The target is a translation initiation factor from Bacteroidota, or possibly one domain of it: MKKKKRITIYTDEPEYNQENEAQDLSPAEQNLFVCLDKKNRGGKVVTLVQRFVGSDEEIESLCKSLKQFCGVGGSVKDQEIIIQGDQRDKISTFLTKKKYPHKVR

The starting design is a 72-residue minibinder: SKREKRIKLARKLAKEMLKAYDGGEDVEVTFVGPVSEKYARNFIRLAKGFFKRLIKRPKRKFRVFYRIIKKQ

A model of the two together, with the target as the first chain:
Amino acid sequence: MKKKKRITIYTDEPEYNQENEAQDLSPAEQNLFVCLDKKNRGGKVVTLVQRFVGSDEEIESLCKSLKQFCGVGGSVKDQEIIIQGDQRDKISTFLTKKKYPHKVR
Amino acid sequence: SKREKRIKLARKLAKEMLKAYDGGEDVEVTFVGPVSEKYARNFIRLAKGFFKRLIKRPKRKFRVFYRIIKKQ
């Protein structure tokens, strides 16, 4: 049984979620990682977009835009975007155009 | 601004997550006060995102749990 570090956060903020529409990080504040993944896929390949920091709504929106731009399927899993095929070039083009700092492997 | 304060707080929590990770522990965060479930979930996710940027190569499972205790 693993020990837990217990952290308490005290807040005076109302229960209202006034800031849930605000984007936590701008595109320029991201530092994304674009890479291929072939493991356990029967010889098929996907392109991963990793290290996104933000809400579920934000990452799903980016995923939708990437799928549309690349013209292929994809999904979000474990805060990573998965795009079918080797789409590194198209993804990098899109991220550059939208001002997302990133590295491609 | 409130956004900048939220980000600073999330970065601070990420550093605490790193300390727990290095110590072989998981993390449980207790929010005390008038917070919504959506706020707490999104705050934890933000902090975990910063934590993942701090950790170069994860070598073990690491879990973050949270709960909310509202004041009367």
């Amino acid at each position: 049984m693993k020990k837990k570090k217990r952290i308490t956060i005290y807040t005076d903020e109302p229960e209202y979620n006034q800031e849930n529409e605000a984007q936590d990080l701008s595109p320029a504040e991201q530092n994304l990682f674009v890479c291929l993944d072939k493991k356990n896929r029967g010889g098929k390949v996907v392109t991963l977009v990793q290290r996104f920091v933000g809400s579920d709504e934000e990452i799903e929106s980016l995923c939708k835009s990437l799928k549309q731009f690349c013209g292929v399927g994809g999904s979000v899993k474990d805060q990573e975007i998965i795009i079918q095929g080797d789409q590194r070039d198209k993804i990098s083009t899109f991220l550059t155009k939208k001002k997302y700092p990133h590295k491609v492997r | 601004s409130k956004r900048e304060k939220r980000i600073k707080l999330a970065r601070k929590l990420a550093k605490e997550m790193l300390k727990a990770y290095d110590g072989g522990e998981d993390v449980e965060v207790t929010f005390v006060g008038p917070v919504s479930e959506k706020y707490a979930r999104n705050f934890i996710r933000l902090a975990k995102g910063f934590f993942k940027r701090l950790i170069k190569r994860p070598k073990r499972k690491f879990r973050v749990f949270y709960r909310i205790i509202k004041k009367q």

The site has two parts. The binder's first strand pairs with the target's lysine-rich N-terminal strand, and nearby binder side chains cover target Ile7 and Ile9. The binder's two helices reach a second patch around target Asp24, Leu25, Glu29 and Val53. All structures and binding effects here are computed, not measured. Each variant is made from the best design so far, the template.

## Variant 1: R3H

Against the template, R3H is predicted to leave binding about unchanged. In the binder's first helix, Arg3 forms a salt bridge with target Glu29 and hydrogen bonds to the backbone of target Gln23 and Asp24. Histidine contacts only Glu29, keeping a hydrogen bond there, which apparently suffices. The template stays.

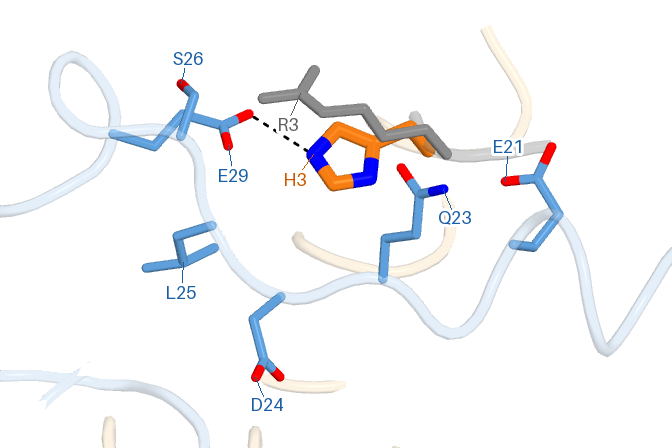
R3H, with the old side chain gray, the new one orange, and target residues including Gln23, Asp24 and Glu29 blue. The close-ups each come from a single predicted structure, whose polar contacts are dashed; the text follows the consensus of the predictions, so the two can differ.

## Variant 2: V27E, R53F, R67I

With V27E, R53F and R67I in place, the binder is predicted to fall far short of the template. No reliable complex emerges. Possibly a charge at binder position 27 sits badly against target Ile7, or the hydrogen bond from binder Arg53 to target Gln30 is missed.

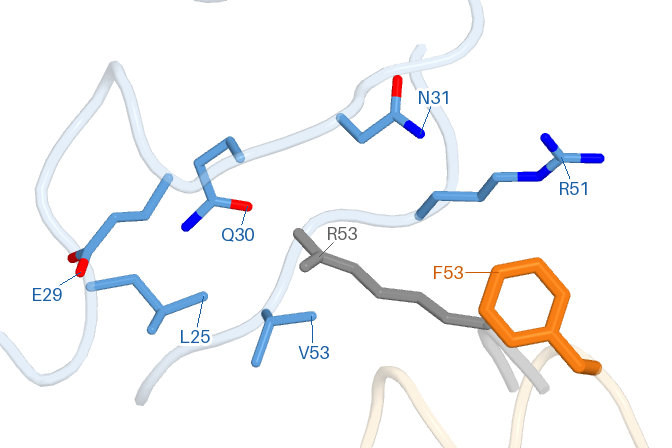
R53F, laid onto the template's pose, near target Gln30 and Val53.

## Variant 3: K19E, K52R, R53Q

Modelled with the target, the K19E, K52R, R53Q variant seems a stronger binder. Binder Glu19 replaces a like charge near target Lys5 with a salt bridge. In the second helix, Gln53 hydrogen-bonds to the backbone of target Arg51, where arginine had bonded to target Gln30, while Arg52 only grazes the target. The credit cannot be divided, and all three enter the template.

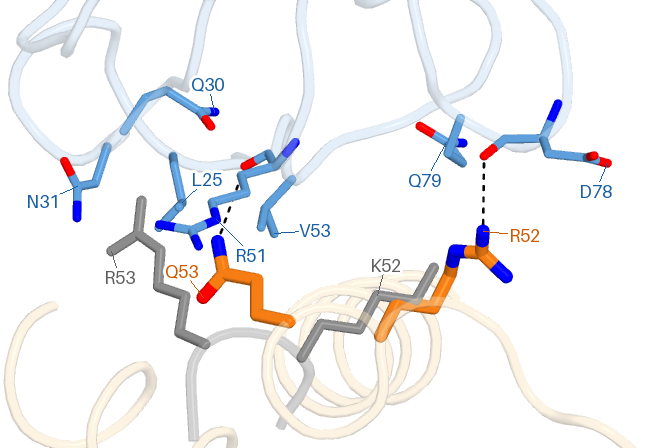
R53Q and K52R with target Gln30, Arg51, Val53 and Asp78.

## Variant 4: E16T

With E16T, the binder likely ranks alongside the template. Binder Glu16, in the first helix, pairs with target Lys5 and rests on target Ile7; threonine merely leans on Lys5. That salt bridge looks dispensable, but the change is not kept.

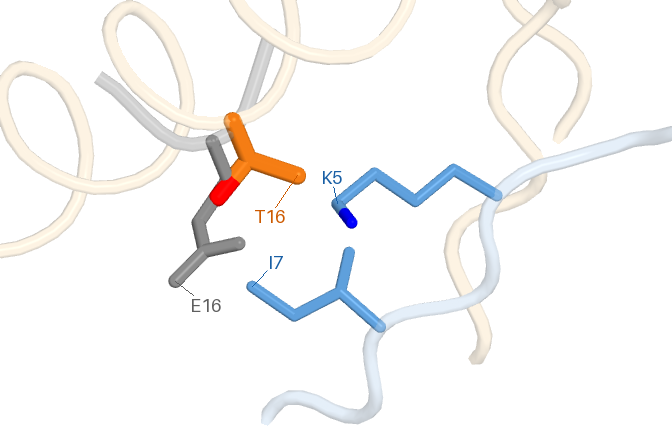
E16T beside target Lys5 and Ile7.

## Variant 5: T30V, F43G, G49M

The predicted interface with T30V, F43G and G49M is worse than the template's, and the binder cannot be placed with confidence. Binder Thr30 pairs through its backbone, as valine also could. Glycine at 43 removes a ring from target Ile9 and may loosen the second helix, while Met49 adds bulk near target Val53. The cause remains open.

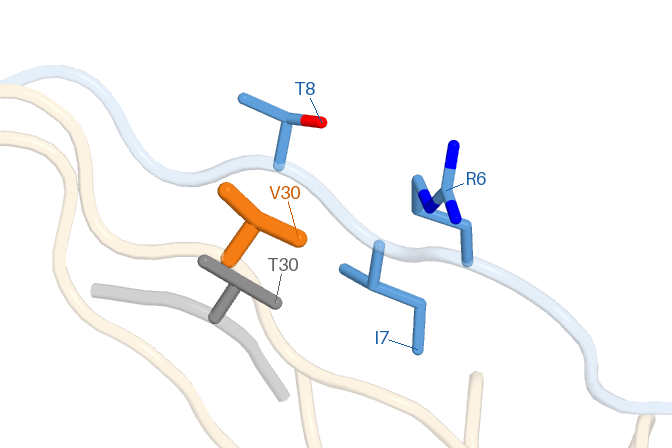
T30V opposite target Arg6, Ile7 and Thr8.

## Variant 6: E25N

In the model, the E25N variant looks like neither a better nor a worse binder than the template. This binder loop residue lies against target Lys3 with or without its charge. Glutamate stays.

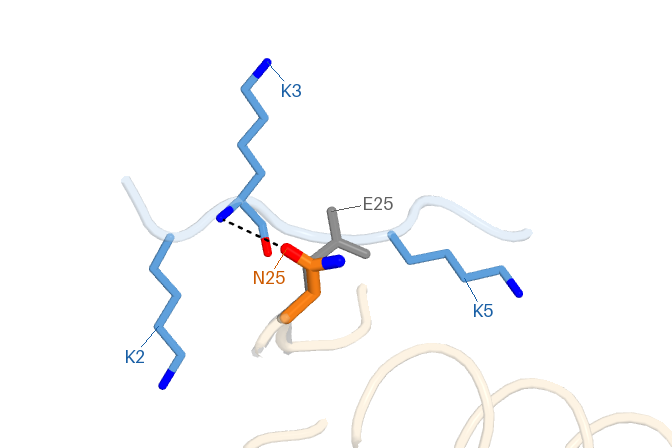
E25N near target Lys2, Lys3 and Lys5.

## Variant 7: K2R

K2R is predicted to leave binding where the template has it. At the start of the binder's first helix, a salt bridge to target Glu13 gives way to one with target Glu21, seemingly an even trade. Lysine stays.

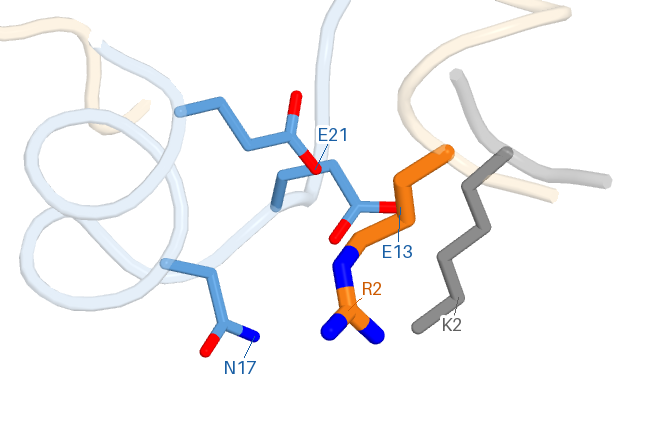
K2R with target Glu13, Asn17 and Glu21.

## Variant 8: K2L, E25R, F65Y

With K2L, E25R and F65Y in place, the binder is expected to match the template. Binder Leu2 gives up the bridge to target Glu13, Arg25 still touches target Lys3 but brings positive charge near target Lys5, and Tyr65 keeps phenylalanine's contact with target Lys4. None is retained.

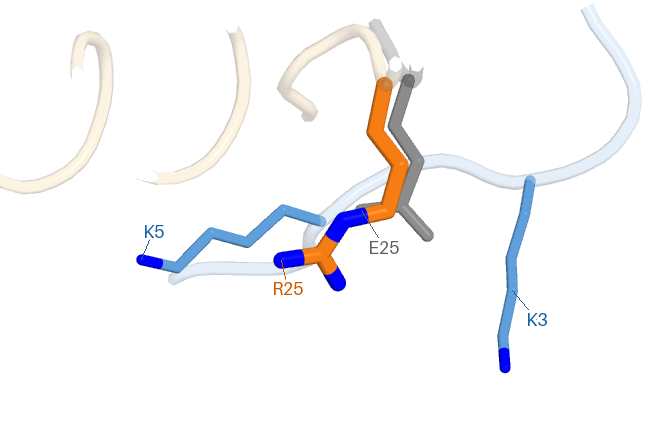
E25R beside target Lys3 and Lys5.

## Variant 9: G49Q

Modelled in the complex, the G49Q variant seems a far stronger binder. Gly49, in the binder's second helix, hardly reaches target Val53. Glutamine lies against that valine and hydrogen-bonds to the backbone of target Gly54, and binder Arg45 gains a bond to the same residue. The likely advantage is a side chain long enough to cover a hydrophobic surface and deliver an amide to the backbone beyond. This becomes the template.

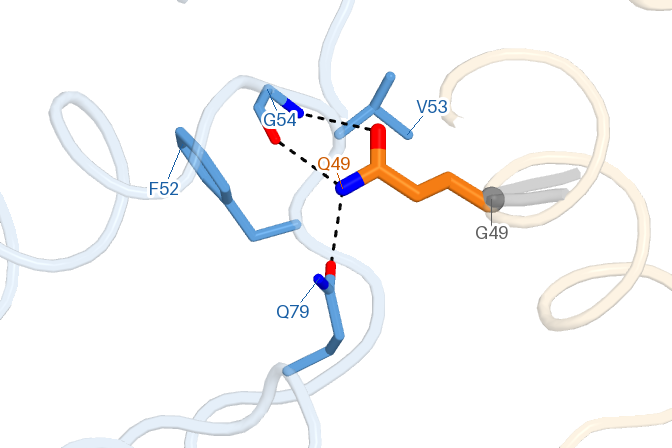
G49Q with target Phe52, Val53, Gly54 and Gln79.

## Variant 10: K71P

With K71P, the binder likely ranks level with the template. Neither side chain in the binder's tail makes lasting contact with the target, and the template stands.

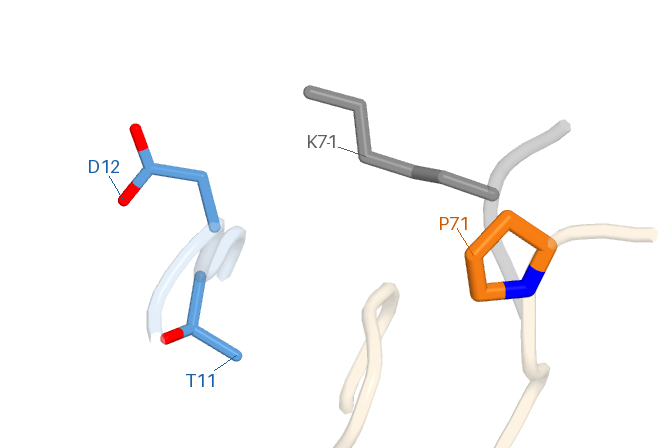
K71P with target Thr11 and Asp12.

## Variant 11: K2R, E19K, R52Y

The computed interface with K2R, E19K and R52Y is about as good as the template's. Binder Arg2 gains a salt bridge to target Glu13, while Lys19 loses the one to target Lys5 and Tyr52 loses the one that Arg52 now makes to target Asp78. These pairs may count for little, or gain and losses may cancel. Nothing is carried forward.

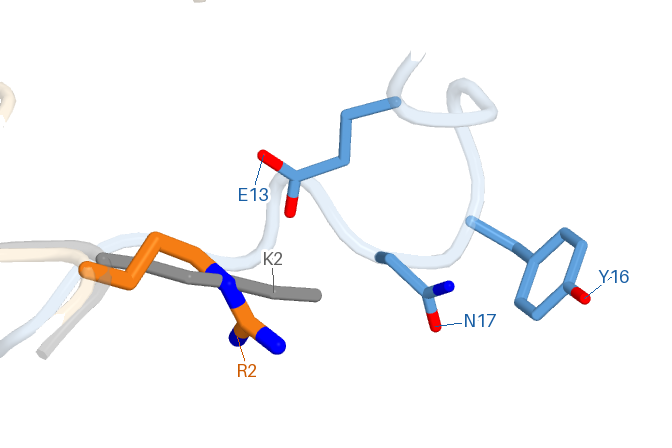
K2R near target Glu13, Tyr16 and Asn17.

## Variant 12: E19D, G24T, E25A

The E19D, G24T, E25A variant looks no different from the template in predicted binding. Binder Asp19 preserves the bridge to target Lys5. In the following loop, Thr24 only brushes the target and Ala25 still meets target Lys3. The template is unchanged.

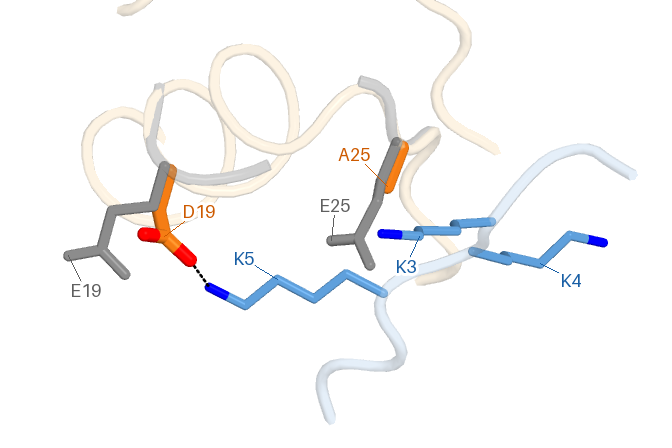
E25A and E19D along target Lys3, Lys4 and Lys5.

## Variant 13: R3D, F31I, R45I

Against the template, R3D, F31I and R45I are predicted to make a far poorer binder. Without a trustworthy pose, only the old contacts offer clues. Binder Arg3 and Arg45 pair with target Glu29 and Asp24, so removing both and adding an acid probably suits this acidic patch badly. The bond from Arg45 to target Gly54 must also go, and Ile31 may fit target Ile9 less well than phenylalanine.

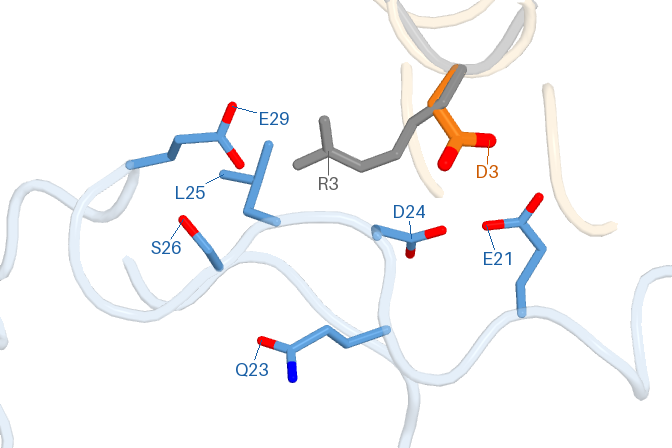
R3D, laid onto the template's pose, near target Asp24 and Glu29.

## Variant 14: Q49N, F50Y, R63Q

With Q49N, F50Y and R63Q in place, the modelled binder underperforms the template by a wide margin. Binder Asn49 and Tyr50 still touch target Val53, and position 63 remains off the interface. But asparagine is one methylene shorter than glutamine, and both binder positions 49 and 45 lose their hydrogen bonds to target Gly54. That is a plausible cause, although binder Arg6 and Leu46 also let go of target Asp24, and the new hydroxyl may contribute.

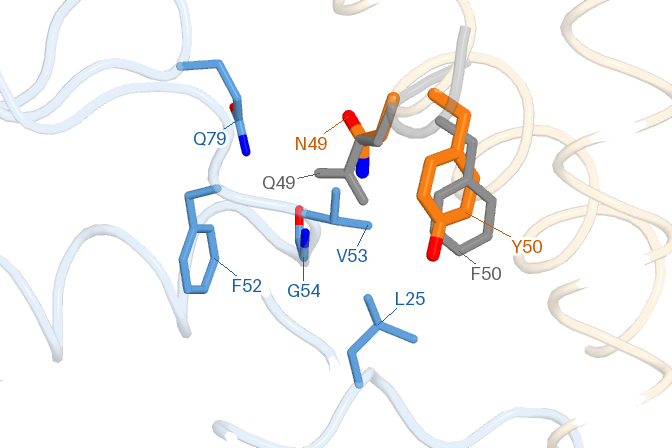
Q49N and F50Y with target Leu25, Val53 and Gly54.

## Variant 15: I7L, E25D, K56A

Modelled with the target, the I7L, E25D, K56A variant seems to bind no differently. Two changes are conservative: binder Leu7 stays on target Leu25, and binder Asp25 on target Lys3. Loop position 56 has no settled partner either way. The template holds.

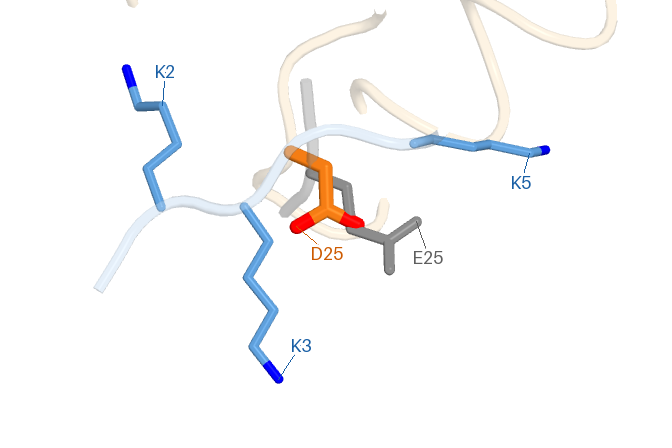
E25D near target Lys2, Lys3 and Lys5.

## Variant 16: A20D, P34K, R60D

With A20D, P34K and R60D, the binder likely ranks beside the template. Binder Lys34 trades packing on target Thr11 for backbone hydrogen bonds with target Asp12 and Glu13, and Asp60 removes a like charge near target Lys2. Meanwhile target Lys5 loses most of its contact with binder position 20 and its bridges to binder Glu16 and Glu19. The effects may offset each other, and none of the changes is kept.

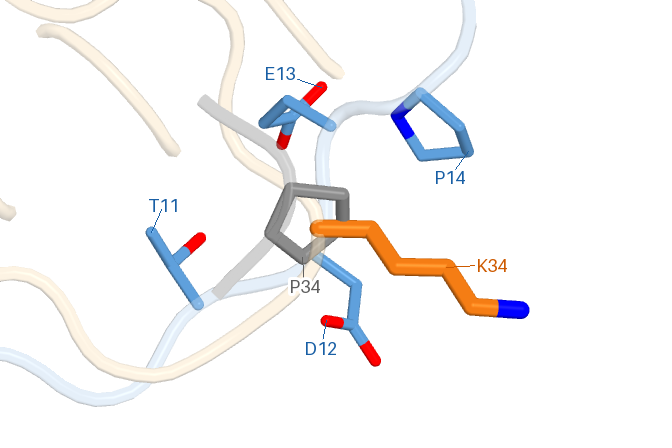
P34K beside target Thr11, Asp12, Glu13 and Pro14.

## Variant 17: V27A, F43V, K70P

The predicted interface with V27A, F43V and K70P is better than the template's. The direct contacts do not explain why: binder Ala27 skims target Lys5 and Ile7 as valine did, Val43 loses contact with target Ile9, and position 70 remains unengaged. Smaller side chains may let the binder settle differently, since its Leu9 now reaches target Ile9 and its Arg6 reaches target Tyr16. All three join the template.

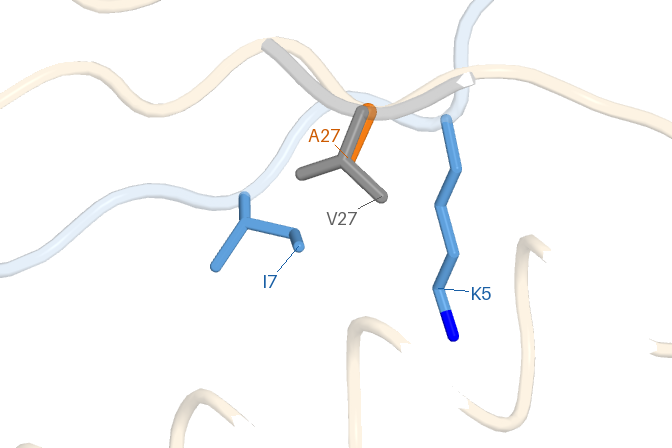
V27A near target Lys5 and Ile7.

## Variant 18: R6M, E25F, Q49M

In the model, the R6M, E25F, Q49M variant looks like a much worse binder than the template. Binder Met6 stays on target Tyr16 but cannot replace arginine's bridges to target Glu21 and Asp24. Binder Met49 covers target Val53 and Gly54, yet the hydrogen bonds to Gly54 from positions 49 and 45 vanish. Binder Phe25 spreads over target Lys3 to Lys5. The lost polar contacts probably outweigh the added packing, though no change is tested alone.

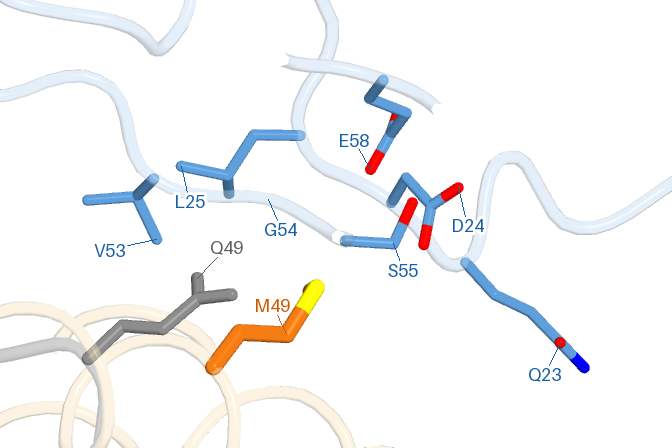
Q49M with target Asp24, Val53, Gly54 and Ser55.

## What the target asks of a binder

The best design is variant 17, which carries K19E, V27A, F43V, G49Q, K52R, R53Q and K70P and is predicted to bind far better than the start: SKREKRIKLARKLAKEMLEAYDGGEDAEVTFVGPVSEKYARNVIRLAKQFFRQLIKRPKRKFRVFYRIIPKQ

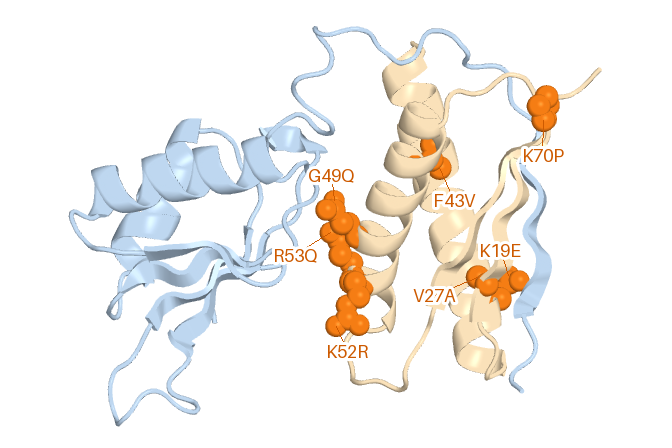
The final complex, with the target pale blue, the binder pale orange, and side chains that differ from the start as orange spheres.

The predictions favor a binder that pairs residues 26 to 32 with the target's N-terminal strand and covers target Ile7 and Ile9 with hydrophobic side chains, here Leu9, Leu13, Val29 and Phe31. At the second patch, the clearest preference is glutamine at binder position 49, reaching over target Val53 to the backbone of Gly54. Beside it, binder Phe50 covers target Leu25 and Val53, and binder Gln53 bonds to the target backbone. Arginines at binder positions 6 and 45 suit the acidic surface around target Asp24, though that evidence comes from combined changes. Position 3 can meet target Glu29 with arginine or histidine.

The predictions argue against shortening Gln49 or removing its amide, and against stripping the arginines that face the acidic patch. More tentatively, they disfavor a charge at binder position 27 and glycine at 43. Binder positions 2, 25 and 71 tolerate substitution, and rearranging peripheral salt bridges generally does little for predicted binding.